Engineer: The target is a TAZ-type domain-containing protein from Agaricomycetidae: MCQQMAEGTRWTKCMHFQRHLVVAIVDCSLKTCSRSLQHPKGCRDPGCIQNFGEEIQKDVDSVDEYCFACRAAQDRARRNTSS

The starting nanobody, numbered sequentially, is: QVQLQESGGGLVAAGGSLRLSCAASGNTSGIQAMGWYRQAPGKERELVASITRYGNAYYADSVKGRFTISRDNAKNTVYLAMASLKPEDTAVYYCAAYAEDPSGGGGPYGPGTMYWGQGTQVTVSS

Predicted starting complex, target first:
């Protein structure tokens, strides 16, 4: 599968990546991947790969906190236990 | 649409240097990153270097320490300074831009579109 390379922030308490933007596309060079430059034009085979593979993540900074989604989940958990 | 024009390729002896340039024109406001790919005869096109609008640069392992990508935001131009050139660097070098185009549908790479130059030949003699 072709991969997107993205830069972003690493939240080191949960290890989650917050994507800021795409840096480049890495072409898998498979004729069976619809995202590849090697894919035959006009191909309609539903068995061909349609999705990107695992994102290549480039940390441009890191923050020693939980990401916003994790903090929201923690806040929900605290509200449920503080009554 | 984005148009890309490369220049600066040529023939150079091993150990030599070249500087490639790529100027972007057209609808350039959506460009997130620009960079260089290369394709040697009989091989697949591979990423060489990319630089984002924020100035962060990324390199293939095979060129780290030898190649430097830079960007002139005022001119929508990127440069690839190539030093300590080796015969295995021989390839057609393509400028590429990744852009979100609010007027178009997604290309084969998701919500944004890759644009390509016509390529410039770099030949490194042994």
């Amino acid at each position: 599968m072709c991969q997107q390379m993205a830069e972003g922030t690493r939240w080191t308490k949960c290890m989650h990546f917050q994507r800021h933007l795409v840096v480049a596309i890495v072409d898998c060079s498979l004729k069976t991947c619809s995202r590849s430059l090697q894919h035959p034009k006009g191909c309609r085979d539903p068995g061909c790969i349609q999705n990107f593979g695992e994102e290549i993540q480039k940390d441009v900074d890191s923050v020693d906190e939980y990401c916003f989604a994790c903090r929201a989940a923690q806040d929900r958990a605290r509200r449920n236990t503080s009554s | 649409q984005v148009q890309l024009q490369e220049s600066g390729g040529g023939l150079v002896a091993a150990g030599g240097s070249l500087r490639l340039s790529c100027a972007a024109s057209g609808n350039t406001s959506g460009i997130q990153a620009m960079g260089w790919y290369r394709q040697a005869p009989g091989k697949e096109r591979e990423l060489v270097a990319s630089i984002t609008r924020y100035g962060n640069a990324y390199y293939a392992d095979s060129v780290k320490g030898r190649f430097t990508i830079s960007r002139d935001n005022a001119k929508n131009t990127v440069y690839l300074a190539m030093a300590s050139l080796k015969p295995e660097d021989t390839a057609v070098y393509y400028c590429a831009a990744y852009a979100e185009d609010p007027s178009g549908g997604g290309g084969p790479y998701g919500p944004g579109t890759m644009y390509w130059g016509q390529g410039t030949q770099v030949t490194v003699s042994s």

Analyst: Every structure and outcome here is computed, not measured.

Engineer: The first round changes binder Tyr54 to Ile and Pro111 to Leu. Tyr54, in CDR2, rests on target Leu21; Pro111, in CDR3, has no steady contact. Would predicted binding weaken?

Analyst: Yes, greatly, and no reliable pose emerges. Neither substitution can be blamed alone, and the starting nanobody remains the working design.

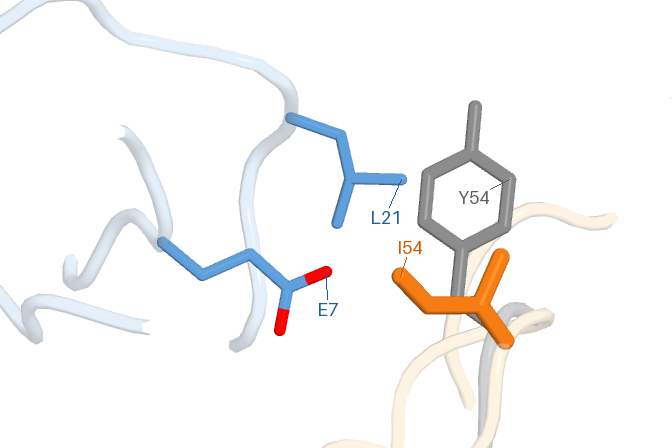
Tyr54 to Ile on the earlier pose, with the old side chain gray, the new orange, and target Glu7 and Leu21 blue. These views use one predicted model apiece and draw its polar contacts as dashes; some don't hold up in repeat predictions, and the text doesn't count them.

Engineer: Now Tyr54 to Ile comes with Tyr109 to Gly, removing a CDR3 ring that lies against target Ile25 and Phe52. Predicted binding stays level: true or false?

Analyst: False; it is far worse, with no convincing pose. Losing both aromatic contacts together may cost too much packing.

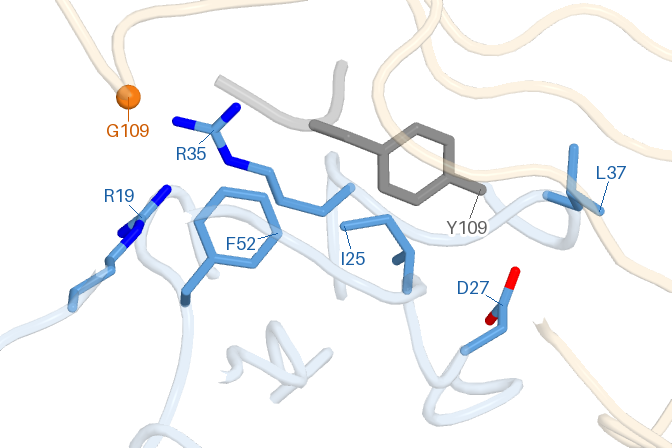
Tyr109 to Gly on the earlier pose, near target Ile25, Arg35 and Phe52.

Engineer: CDR3's Gly110 grazes target Arg35 and Phe52. Can Gly110 to Arg beat the working design?

Analyst: No, predicted binding falls short, and the pose is uncertain. A positive charge beside target Arg35 may be unwelcome, or the loop may need glycine's flexibility.

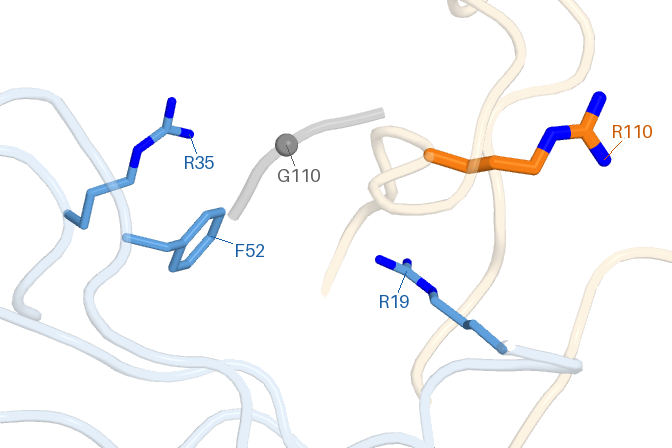
Gly110 to Arg on the earlier pose, near target Arg19, Arg35 and Phe52.

Engineer: CDR3's Tyr98 leans on target Val22. Would Tyr98 to Ile bind less well?

Analyst: No, it is predicted to bind better and joins the working design. Ile98 reaches target Val22 and Ala24, although binder Gln32 and Pro108 lose hydrogen bonds. A compact aliphatic side chain probably suits this hydrophobic strand.

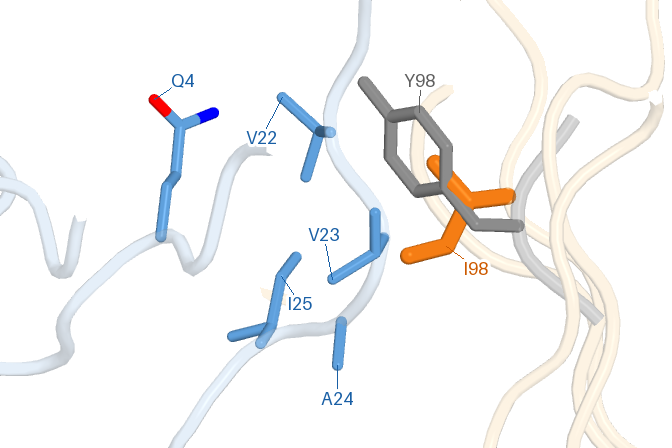
Tyr98 to Ile, beside target Val22 through Ile25.

Engineer: Binder Tyr109 now sits against target Ile25 and Leu37. Tyr109 to Leu binds about equally: true or false?

Analyst: False; the prediction is far worse. The nanobody docks differently, with Leu109 just brushing target Gln74. Hydrophobicity alone apparently cannot replace the ring in this loop.

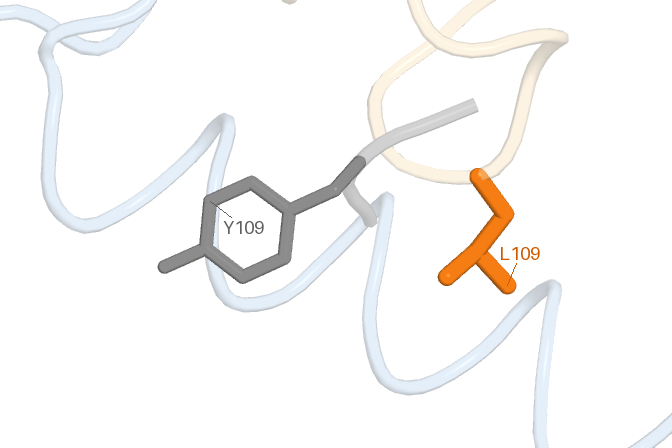
Tyr109 to Leu, with the old binder laid onto the new pose.

Engineer: CDR2's Tyr58 hydrogen-bonds to target Glu7 and contacts Val23 and Lys58. Can Tyr58 to Phe do better?

Analyst: No, modelled binding drops sharply, leaving no dependable pose. Only the hydroxyl is removed, which suggests its bond to Glu7 matters.

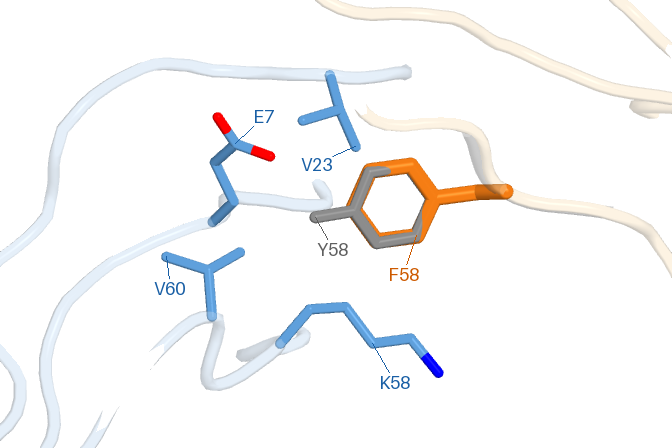
Tyr58 to Phe on the earlier pose, near target Glu7, Val23 and Lys58.

Engineer: Would Tyr58 to Ile, at that same site, weaken binding?

Analyst: Yes, severely in the prediction, again without a settled pose. Isoleucine lacks both hydroxyl and ring, consistent with a need for tyrosine.

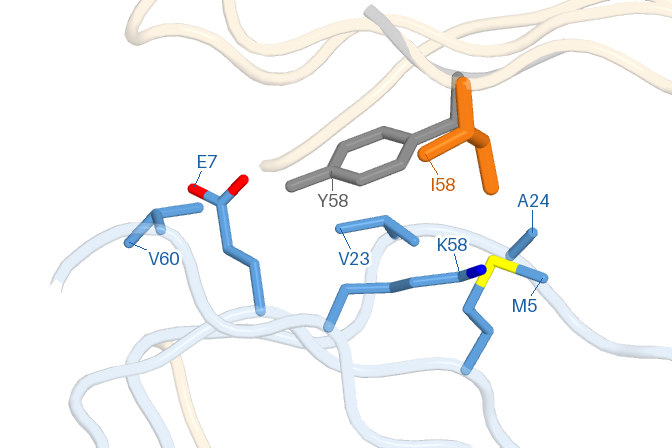
Tyr58 to Ile on the earlier pose, near target Met5, Glu7 and Val23.

Engineer: Binder Ile98 touches target Val22 and Ala24. Ile98 to Leu makes little difference: true or false?

Analyst: True, predicted binding is about equal, so Ile98 stays. Leucine keeps the Ala24 contact but not Val22, and its similar size and hydrophobicity seem sufficient.

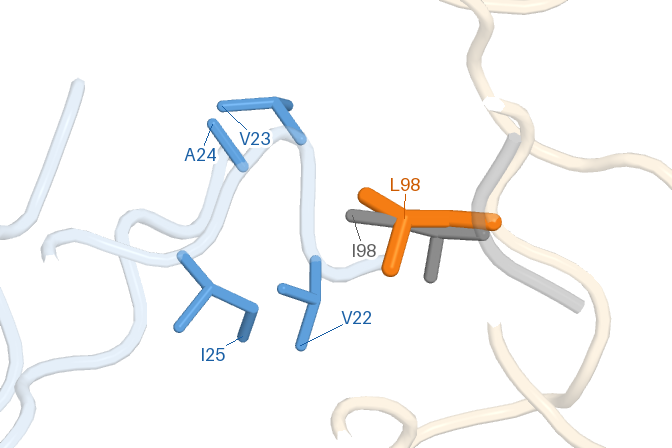
Ile98 to Leu, beside target Val22 through Ile25.

Engineer: CDR3's Pro108 lightly touches target Ile25 and Arg35. Can Pro108 to Arg improve binding?

Analyst: No, the prediction falls far short, with no clear placement. Losing proline's rigidity or adding charge near target Arg35 could be responsible.

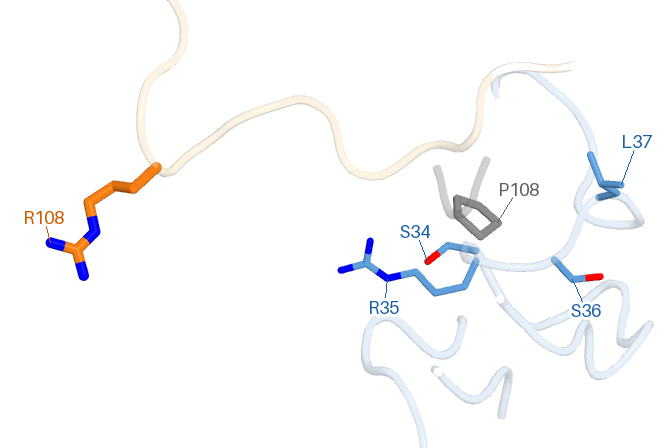
Pro108 to Arg on the earlier pose, near target Ser34 through Leu37.

Engineer: Back at the position facing target Val22 and Ala24, would Ile98 to Trp bind less well?

Analyst: Yes, far less well by prediction, and the pose is unresolved. Since isoleucine and leucine are comparable and tyrosine is poorer, bulky rings probably fit badly here.

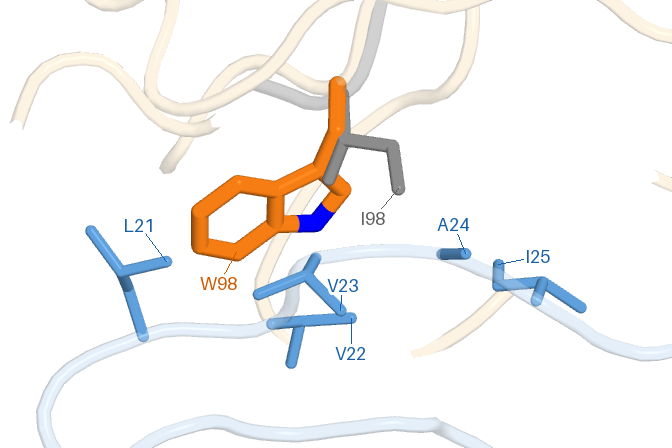
Ile98 to Trp on the earlier pose, near target Leu21 through Ile25.

Engineer: CDR2's Thr52 hydrogen-bonds to target Glu7 and nestles against Leu21 and Val23. Thr52 to Trp ties with the working design: true or false?

Analyst: False; computed binding is much worse, without a reliable pose. The indole likely crowds the site, and the hydroxyl serving Glu7 is gone.

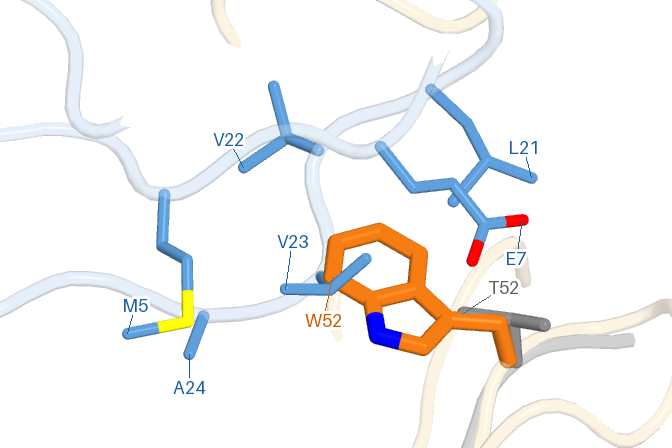
Thr52 to Trp on the earlier pose, near target Glu7, Leu21 and Val23.

Engineer: CDR3's Gly106 makes no lasting target contact. Can Gly106 to Leu come out ahead?

Analyst: No, it is predicted to bind far worse. Leucine finds no partner, the pose shifts, and binder Gln32 and Glu44 lose target Leu21 and Ser29, respectively. Glycine may permit a loop shape that leucine resists.

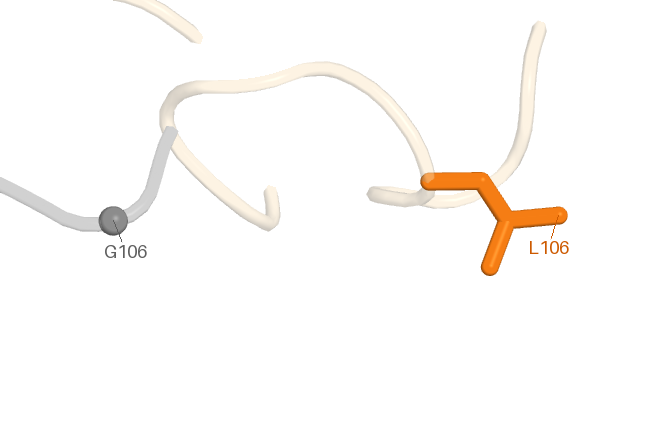
Gly106 to Leu, with the old binder laid onto the new pose.

Engineer: CDR2's Ser50 hydrogen-bonds to the backbone of target Val23. Would Ser50 to Arg weaken binding?

Analyst: Yes, the predicted loss is large, and no trustworthy pose remains. Arginine is probably too long for a position so close to the strand.

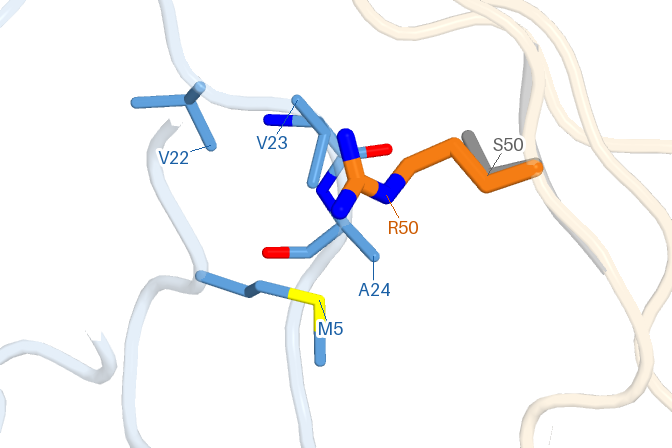
Ser50 to Arg on the earlier pose, near target Met5, Val23 and Ala24.

Engineer: Thr52 to Ser trims a methyl group beside target Glu7, Leu21 and Val23. Binding is unchanged: true or false?

Analyst: False; predicted binding improves, and the working design takes Ser52. It keeps the Glu7 bond while shedding threonine's packing. Binder Arg53, Asn56 and Ile98 now reach target Leu21, Val60 and Val23, respectively, though binder Glu44 loses a bond to target Ser29. The smaller residue may let its neighbours settle closer.

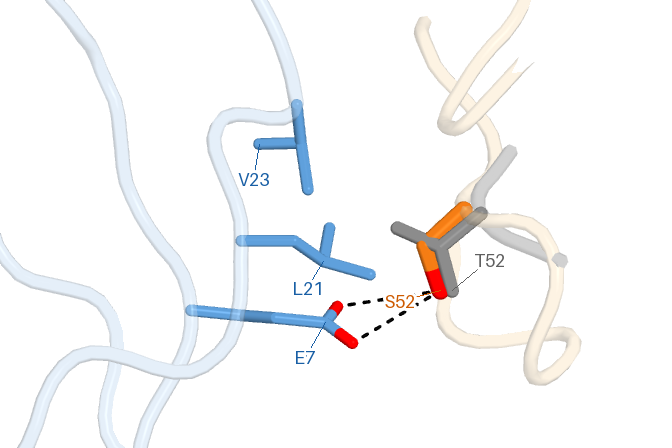
Thr52 to Ser, beside target Glu7, Leu21 and Val23.

Engineer: Next come Gln32 to Tyr and Ser52 to Thr. CDR1's Gln32 skims target Leu21 and Val22, while Ser52 bonds to target Glu7. Can the pair bind better?

Analyst: No, the prediction is far worse, with no definite pose. Threonine was poorer before but still allowed docking, so crowding by Tyr32 may contribute, though this round doesn't isolate it.

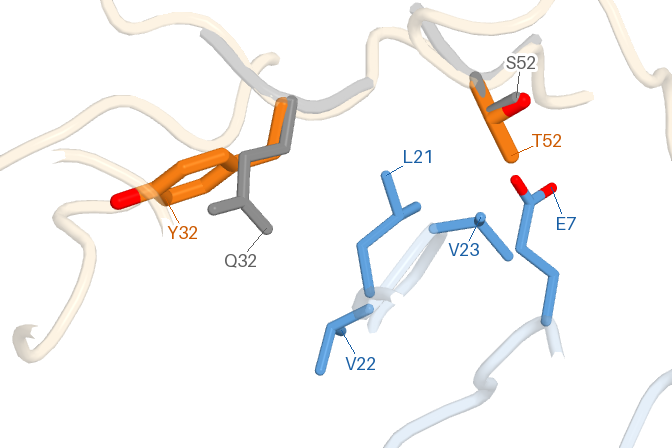
Ser52 to Thr and Gln32 to Tyr on the earlier pose, near target Glu7, Leu21 and Val22.

Engineer: Ser50 to Ala and Ser52 to Asn replace the hydroxyls bonding to the target's Val23 backbone and Glu7. Would binding suffer?

Analyst: Yes, heavily in the model, and placement becomes uncertain. Small hydroxyl side chains seem preferred, but the two effects can't be separated.

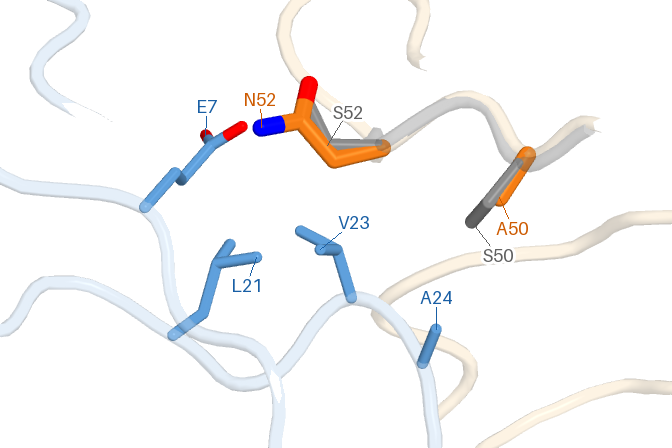
Ser52 to Asn and Ser50 to Ala on the earlier pose, near target Glu7 and Val23.

Engineer: Take Gln32 to Asn with Pro111 to Leu. Gln32 grazes target Leu21 and Val22, and Pro111 grazes target Arg35. The pair binds about equally: true or false?

Analyst: False; it is predicted to bind better, and both are kept. Asn32 rests on target Leu21 and hydrogen-bonds to Val22's backbone. Leu111 has no steady contact, but binder Tyr109 gains a backbone-to-backbone bond with target Arg35. The shorter amide, a loop adjustment or both could help.

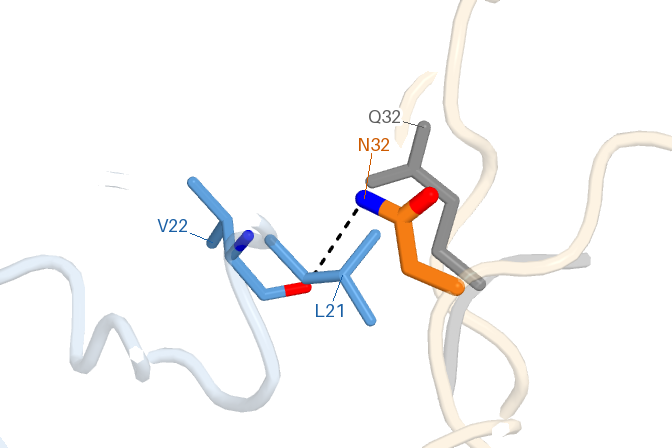
Gln32 to Asn, beside target Leu21 and Val22.

Engineer: CDR1's Ala33 touches target Val23. Can Ala33 to Gly outdo the working design?

Analyst: No, predicted binding is weaker. That contact disappears, as do the bonds from binder Asn32 to target Val22 and binder Tyr109 to target Arg35. The methyl probably fills a small gap and steadies the loop.

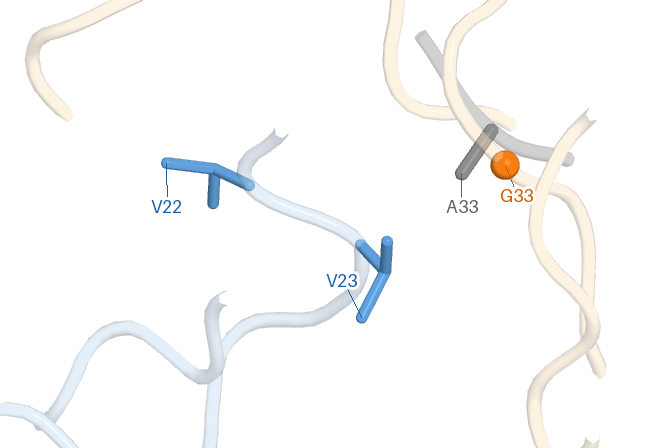
Ala33 to Gly, beside target Val22 and Val23.

Engineer: Consider Tyr109 to Gly with Thr113 to Asp, both in CDR3. Tyr109 contacts target Ile25, Asp27 and Leu37 and bonds to Asp27 and Arg35; Thr113 has no stable contact. Would the pair bind less well?

Analyst: No, it is predicted to bind better, and both carry forward. Gly109 still bonds to target Arg35, while binder Leu111 now meets target Ile25 and Asp27 and pairs its backbone with Arg35's. Leucine seems to inherit the ring's role, which may explain the contrast with the second round, where Gly109 came with Pro111 and Ile54. Asp113 makes no steady contact, so its share is unclear.

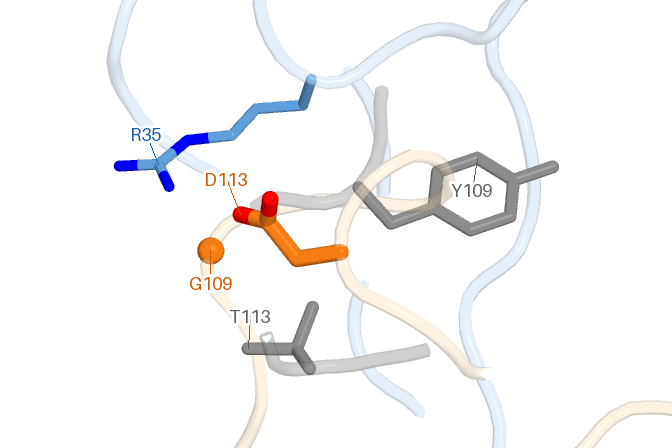
Tyr109 to Gly and Thr113 to Asp near target Arg35, with the old binder laid onto the new pose.

Engineer: Which design is best overall?

Analyst: The one carrying Gln32 to Asn, Thr52 to Ser, Tyr98 to Ile, Tyr109 to Gly, Pro111 to Leu and Thr113 to Asp. Its interface is confidently modelled, and it is predicted to bind far better than the start: QVQLQESGGGLVAAGGSLRLSCAASGNTSGINAMGWYRQAPGKERELVASISRYGNAYYADSVKGRFTISRDNAKNTVYLAMASLKPEDTAVYYCAAIAEDPSGGGGPGGLGDMYWGQGTQVTVSS

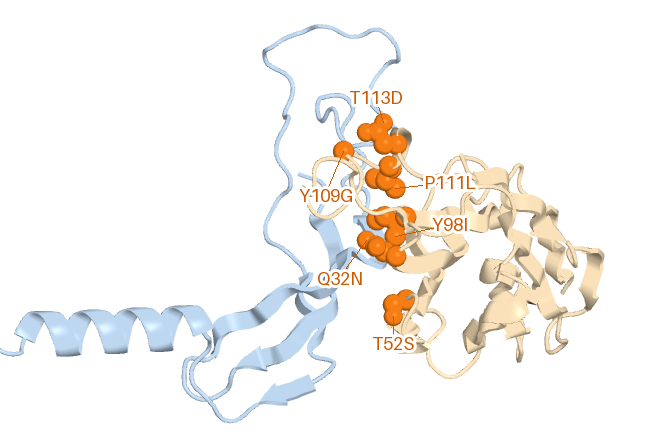
The final complex, with the target pale blue, the binder pale orange and the changed side chains as orange spheres.

Engineer: What does this target want from a binder?

Analyst: The predictions favor a close fit along the target strand from Leu21 to Ile25. Its side chains suit hydrophobic partners: binder Ala33, Leu47, Tyr54, Met114, and isoleucine or leucine at 98. Its backbone takes hydrogen bonds from binder Asn32, Tyr37 and Ser50, while target Glu7 takes them from binder Ser52, Asn56 and Tyr58.

At the target's Arg35 to Leu37 loop, they favor backbone bonds from binder Gly109 and Leu111 together, with Leu111, Arg45 and Trp116 covering target Leu37. They disfavor bulk at binder positions 50, 52 and 98, losing the Tyr58 hydroxyl or Ala33 methyl, arginine at 108 or 110, and leucine at 106 or 109.